# A nanobody against Cocleimonas thioredoxin

The target was thioredoxin from Cocleimonas: MNKVAELDEFTIHEVLSDLDGIALVFFSGPHCASCHHLKSLLNTEFKKFVDHFHDFAAFEIKADKAAALVNEFGVFHLPSMYLYNDGEFHCELHAEAITRKLIEAIELALTKPAEEEP

The starting design was a nanobody, numbered sequentially along its chain: QVQLVESGGGLVQAGGSLRLSCAASGFISNNDFMAWYRQAPGKEREWVAAISRKGGSTRYADSVKGRFTISRDNAKNTVYLQMNSLKPEDTAVYYCNVIDVDWRIGSGNYWGQGTQVTVSA

Folding the sequences together gives this model.
């Protein structure tokens, strides 16, 4: 049912660095309607991401519970999305929460060199 | 779906040792991360130690470094916490945590019910 595991400041770096594939990580808040929409989309349309990318995972960081991570990433908007590729930070991702547009944004981002980690 | 059962807690005198176990049942992929947390009465739950699946990456909270050792047996889907030189401050309910990433069905964050560790002066 839920396909999006929550991470915190103690788990994020080791979980992500140990993965060989694409990981989408987003910061959320309890009163963020667009965050709830993004999470719902990732849960209900998960198969489409896997069919396209094969090795795909999604993770949520609750900004109200993970202040250290909010500061580390410089988060000032919710949701804020970040892409990891084969255990390495790749970029902040900017896209509408629509399955086709998220897939296209991830594809485009992966054609570019990784950005500097925040 | 993953289910976690902790065991090995108990009462021990300061300076003693205990070994906690957490057995995971159900489907676990080859991409999992196991950790121990603890919660003392009236305090927030705190992270204690973590280990990656390959066992080459371990991390410890400063309060337990040099005294506690986390290890895992991947064939049994079991994580261990060896606790040496125990102090009354280590008294808490200890919880097992597993984050499992399955490339086809998604990622999950799972918790055990906890096991009590009590360290008497």
């Amino acid at each position: 049912m839920n396909k999006v595991a929550e991470l915190d400041e103690f788990t994020i770096h080791e979980v992500l660095s140990d993965l060989d594939g694409i990981a989408l990580v987003f910061f959320s808040g309890p009163h963020c309607a667009s965050c709830h929409h993004l999470k719902s989309l990732l849960n209900t349309e998960f198969k489409k991401f896997v069919d396209h990318f094969h090795d795909f995972a999604a993770f949520e960081i609750k900004a109200d519970k993970a202040a250290a991570l909010v500061n580390e990433f410089g988060v000032f908007h919710l949701p804020s999305m970040y892409l990891y590729n084969d255990g390495e930070f790749h970029c902040e991702l900017h896209a509408e929460a629509i399955t086709r547009k998220l897939i296209e944004a991830i594809e485009l981002a992966l054609t570019k060199p990784a950005e500097e980690e925040p | 779906q993953v289910q976690l059962v902790e065991s090995g807690g108990g009462l021990v005198q300061a300076g003693g040792s205990l070994r906690l176990s957490c057995a995971a049942s159900g489907f676990i992929s080859n991409n999992d991360f196991m950790a121990w947390y603890r919660q003392a009465p009236g305090k927030e739950r705190e992270w204690v130690a973590a280990i990656s699946r390959k066992g080459g990456s371990t991390r410890y909270a400063d309060s337990v470094k040099g005294r506690f050792t986390i290890s895992r047996d991947n064939a049994k889907n079991t994580v261990y916490l060896q606790m040496n030189s125990l102090k009354p401050e280590d008294t808490a309910v200890y919880y097992c945590n597993v984050i499992d990433v399955d490339w086809r069905i998604g990622s999950g964050n799972y918790w055990g019910q906890g096991t009590q560790v009590t360290v008497s002066a």

The nanobody's CDR3 lay along the target's strands, with I99, V101 and W103 against a largely nonpolar surface and S107 and N109 hydrogen-bonded to target backbone. Binder F33 covered target T11, E14 and V15, while R59 formed a salt bridge with E14. From the framework, Y37 and W47 reached target D8 and F10. All structures and effects on binding described here were computed, and none was observed experimentally.

## CDR3 and the target's strands

The first variant was R59I+W103Y+I105W+S107V. Besides R59's salt bridge and S107's hydrogen bonds, it altered W103, which lay against target L19–G21 and D55–A57, and I105, which grazed K3 and F46. It ranked far lower than the start. No reliable binding mode emerged, and no single edit could be blamed.

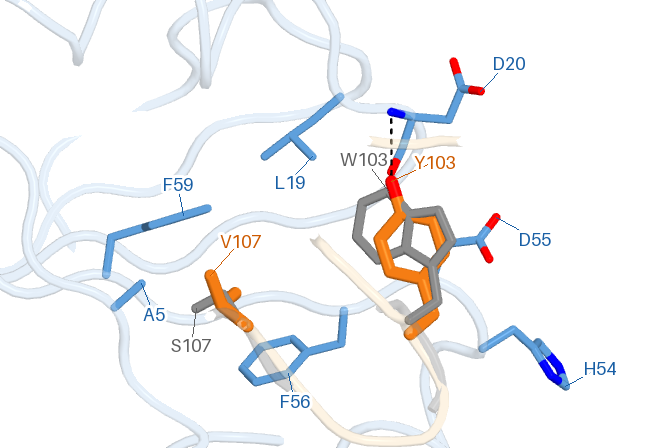
W103Y and S107V near target A5, L19, D55 and F59, with old side chains gray, new ones orange and target residues blue. Each close-up shows one of several predicted models, with close polar atoms joined by dashes; the discussion ignores those that don't recur across predictions.

N109Q lengthened an amide that rested on target A5 and bonded to E6's backbone. The variant scored below the start. Q109 kept those contacts and also lay against E6, but binder N31 lost target L19 and I99 lost L7, suggesting a small shift in seating.

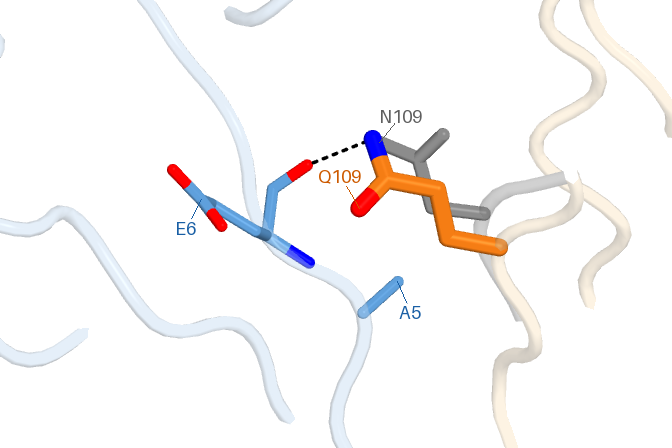
N109Q beside target A5 and E6.

## CDR1, CDR2 and the helix around E14

D32Q removed a charge from a CDR1 residue with no steady target contact. It ranked lower. Q32 found no partner either. Elsewhere, binder S107 gained a backbone bond to target V4 and W103 lost G21, which left the drop unexplained.

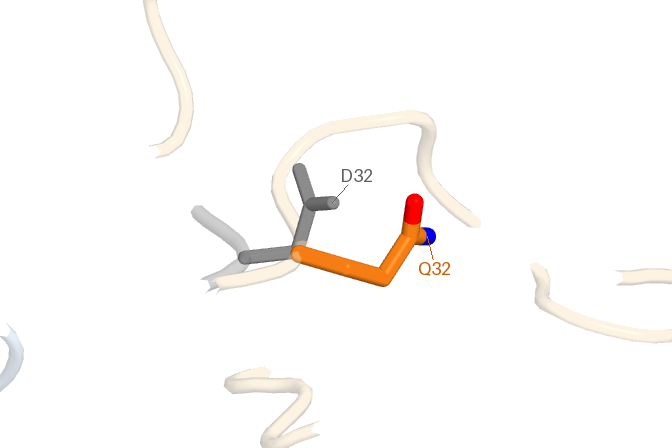
D32Q, with no target residue near enough to be drawn.

S52F replaced a CDR2 serine that only brushed target D18. This variant fell far below the start and had no dependable pose. The ring may have lacked room among the neighbors it had in this design.

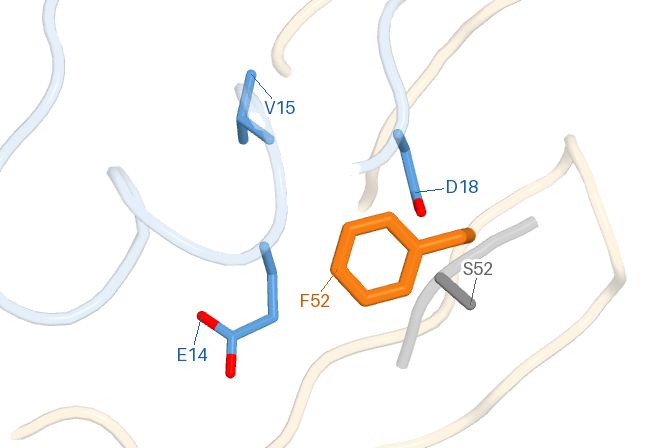
S52F near target E14, V15 and D18.

F33L changed the ring that covered target T11, E14 and V15. It ranked higher and became the running best. Leucine touched the same residues, so a smaller, more flexible hydrophobic side chain probably fitted this helical surface more comfortably.

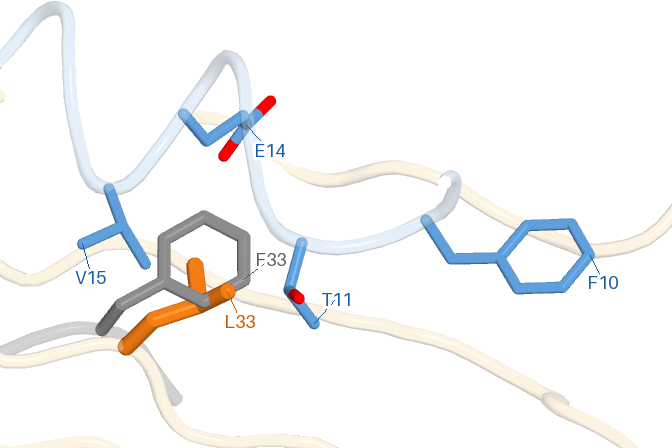
F33L against target F10, T11, E14 and V15.

## The target's N-terminal strand

N109Q was tried again with L33 in place, where the asparagine still met target A5 and E6's backbone. It scored far below the running best. Glutamine kept the hydrogen bond but left A5, perhaps because its extra length sat poorly in this context.

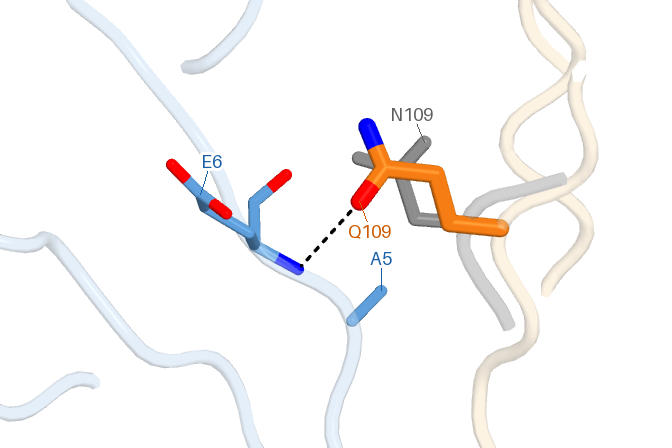
N109Q with target A5 and E6.

S107V altered a serine that packed against target A5 and F59 and hydrogen-bonded to the backbone of K3, A5 and A58. The variant ranked far lower. It could not be placed with confidence, and the branched side chain plausibly crowded a spot where the two backbones ran close together.

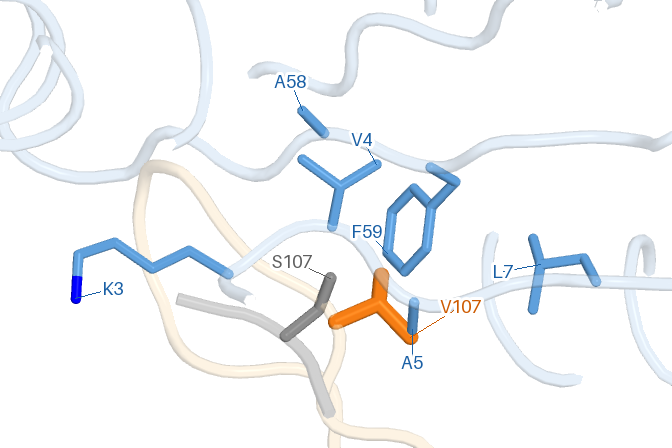
S107V laid onto the earlier design's pose, near target K3, A5, A58 and F59.

S107A removed just the hydroxyl from that same serine. Scoring above the running best, it was carried forward with F33L. Alanine retained the backbone pairing with target K3 and the packing on A5 and F59, but gave up the other hydrogen bonds. These may not have repaid the cost of stripping water from a hydroxyl beside nonpolar residues.

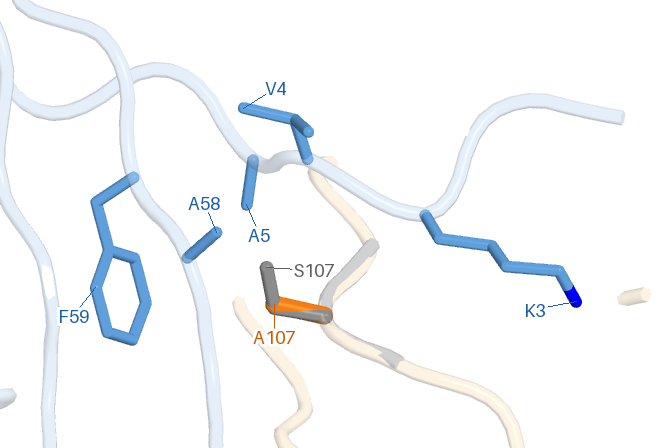
S107A among target K3, V4, A5, A58 and F59.

A107D put a carboxylate in place of the methyl that touched target A5 and F59. It ranked far lower, and no credible complex was predicted. A larger, charged group was probably hard to bury there.

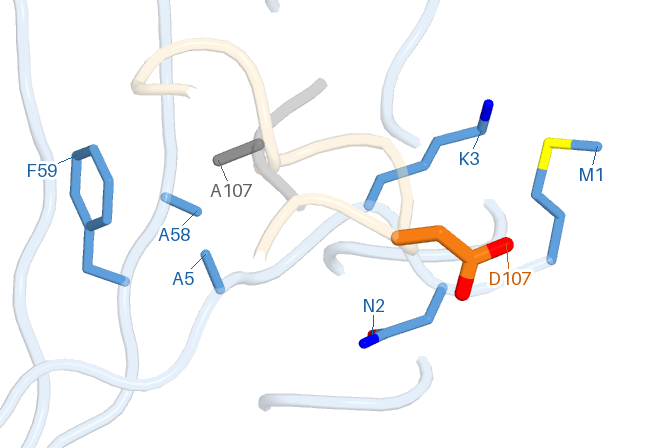
A107D laid onto the earlier design's pose, near target K3, A5, A58 and F59.

K54H+R104Y+G106W+A107E changed that alanine along with R104 and G106, both marginal contacts of target F46. It also replaced K54, which met target D18 and formed a salt bridge with D20. The combination scored far below the running best and had no settled pose. Glutamate at 107 was a likely contributor, though its effect was not isolated.

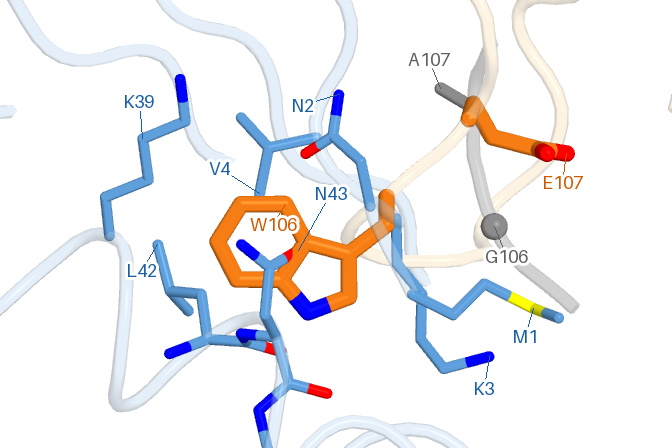
A107E and G106W laid onto the earlier design's pose, near target M1–V4 and L42–T44.

G108Q gave a side chain to a glycine that scarcely reached target A5. The result ranked lower. Q108 bonded to the backbone of target N2, but binder K54 lost its hold on D18, so a local gain may have cost contact across the interface.

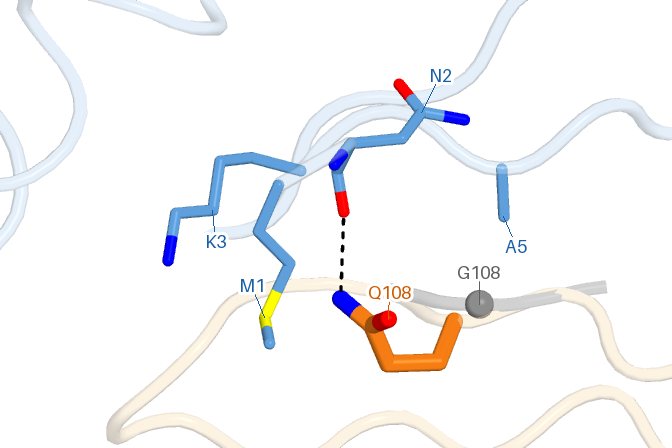
G108Q beside target M1, N2, K3 and A5.

## The surface around L19 and F59

K54Q+I99L+W103Y+G106D altered K54's link to target D18 and D20, I99's packing on L7, T11 and V15, W103's broad footprint, and a glycine that grazed K3 and F46. It ranked far lower. With no trustworthy pose, the contributions could not be separated.

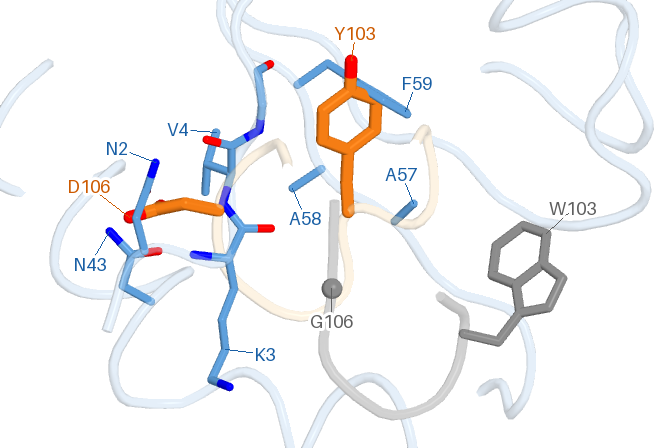
W103Y and G106D laid onto the earlier design's pose, near target K3, V4, A57 and F59.

R59H+V101F+W103A+I105Y again changed the tryptophan. Among the other residues, R59 touched target F10 and E14, V101 touched L19 and F59, and I105 bonded through its backbone to K3. The variant scored far below the running best. H59 hydrogen-bonded to E14, F101 added V15 and D18, and Y105 kept the backbone bond, but A103 reached only D55 and F56. Losing the indole's coverage may have outweighed the gains.

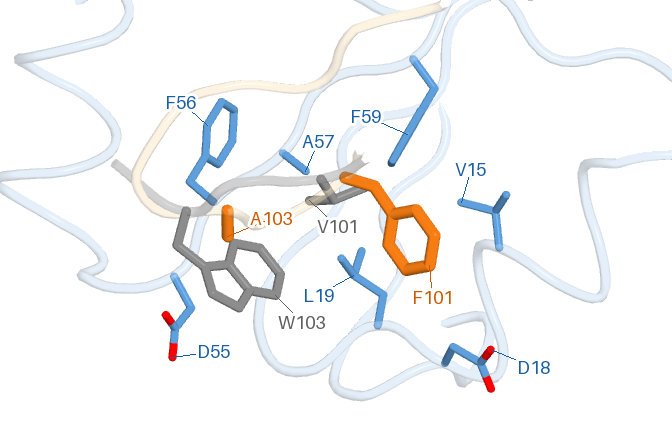
W103A and V101F against target V15, D18, L19, D55, F56 and F59.

R104S shortened an arginine that only skimmed target F46. It ranked about level with the running best and was not kept. Serine made the same faint contact, suggesting that this side chain contributed little.

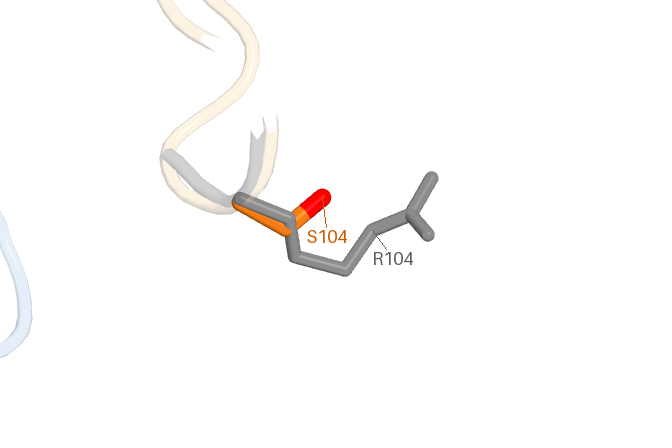
R104S, with no target residue close enough to appear.

## The rim at D18 and the CDR3 loop

D32Q returned on the design carrying L33 and A107, where the aspartate still had no steady partner. It ranked lower. Q32 now packed on target V15 and L19 and hydrogen-bonded to D18 and V15's backbone, while binder S52, K54 and R59 also gained contacts. However, I99 lost target L7 and W103 lost L19 and D20, a trade that may have been unfavorable here.

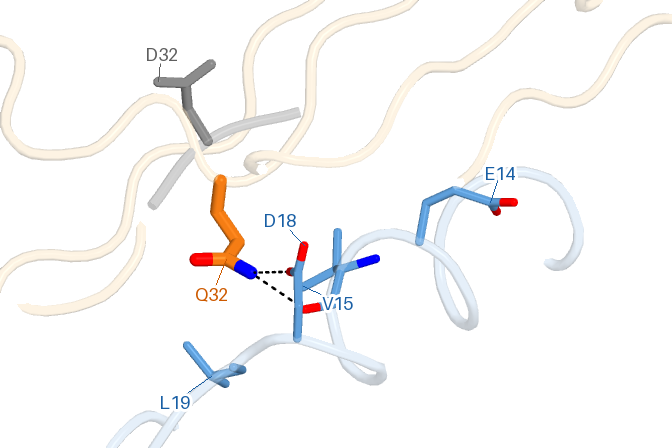
D32Q near target E14, V15, D18 and L19.

S52A+K54R+W103N+G106S changed the lightly engaged S52 and G106, the lysine at target D18 and D20, and the tryptophan spanning L19 and D55–A57. It scored far below the running best, without a convincing pose. A small polar residue at 103 may have left nonpolar surface uncovered, though the other edits could also have mattered.

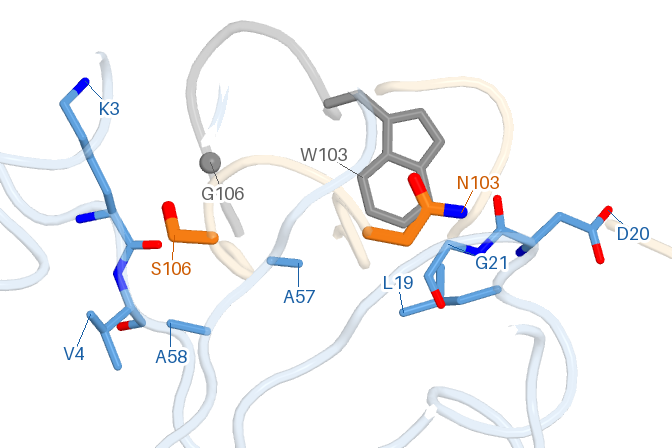
W103N and G106S laid onto the earlier design's pose, near target K3, L19, D20 and A57.

A107L enlarged the side chain facing target A5 and F59 while keeping it nonpolar. It ranked far lower and yielded no reliable complex. As with valine, size was the likely obstacle.

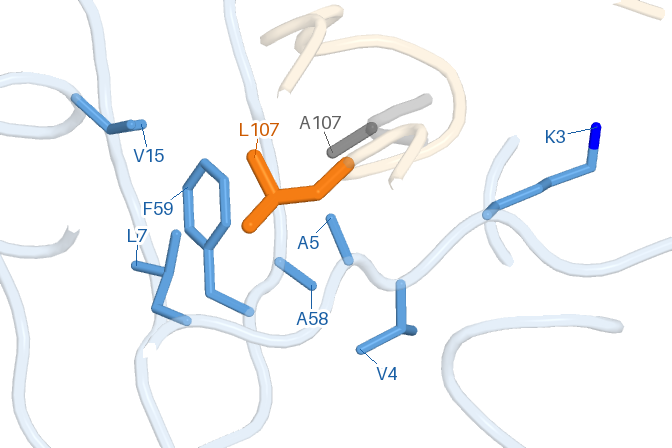
A107L laid onto the earlier design's pose, near target A5, L7, V15 and F59.

D32Q+S52F+G108Q+N109Q joined edits at the unengaged D32, at S52 close to target E14 and D18, at G108 close to A5, and at N109 on A5 and E6. Although each had ranked lower alone, together they scored above the running best and replaced it. F52 covered target T11, E14 and V15, and Q32 packed on D18 and L19. Q108 barely reached M1–K3, while Q109 lay on A5 and E6 and kept its hydrogen bond. Binder R53 gained a salt bridge to target D18, and K54's hydrogen bond moved to S17, while L33 and S57 lost E14. The earlier F33L edit may have made room for F52, but no variant tested that pairing alone.

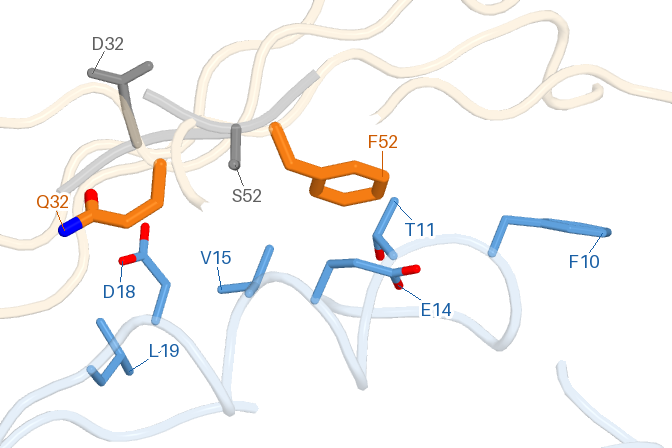
S52F and D32Q against target T11, E14, V15, D18 and L19.

## The interface as a whole

The best design carried D32Q+F33L+S52F+S107A+G108Q+N109Q and ranked far higher than the start, with a confidently predicted interface: QVQLVESGGGLVQAGGSLRLSCAASGFISNNQLMAWYRQAPGKEREWVAAIFRKGGSTRYADSVKGRFTISRDNAKNTVYLQMNSLKPEDTAVYYCNVIDVDWRIGAQQYWGQGTQVTVSA

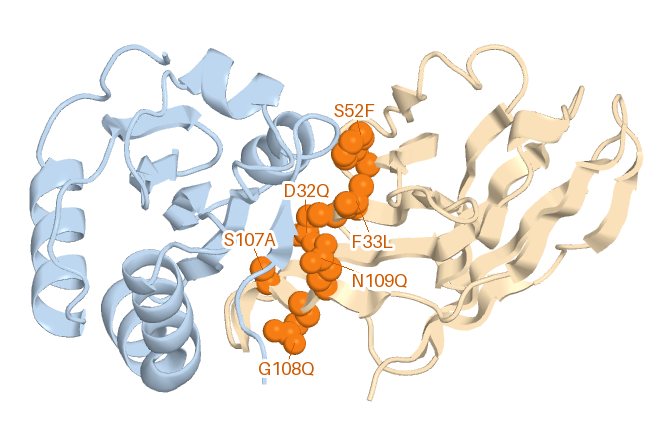
The final complex, with the target pale blue, the binder pale orange and side chains that differ from the start as orange spheres.

The predictions favored hydrophobic cover for the target's T11 and V15, from leucine at binder position 33 and, in the final combination, phenylalanine at 52. Binder R53 and R59 answered the acidic D18 and E14, with K54 alongside. Framework Y37 and W47 held target D8 and F10, although neither was varied.

In CDR3, the favored design kept nonpolar I99 against target A5 and V101 against L19 and F59, with hydrogen bonds from I105 to K3 and from Q109 to E6. W103 ended up against H54 and D55, and every variant replacing it ranked far lower, though always with other edits present. The clearest preference was for a very small, nonpolar side chain at 107, facing target F59.

The predictions argued against branching, bulk or negative charge at 107. They also argued against introducing F52, or glutamine at 32, 108 or 109, one at a time, since these were favored only as a group.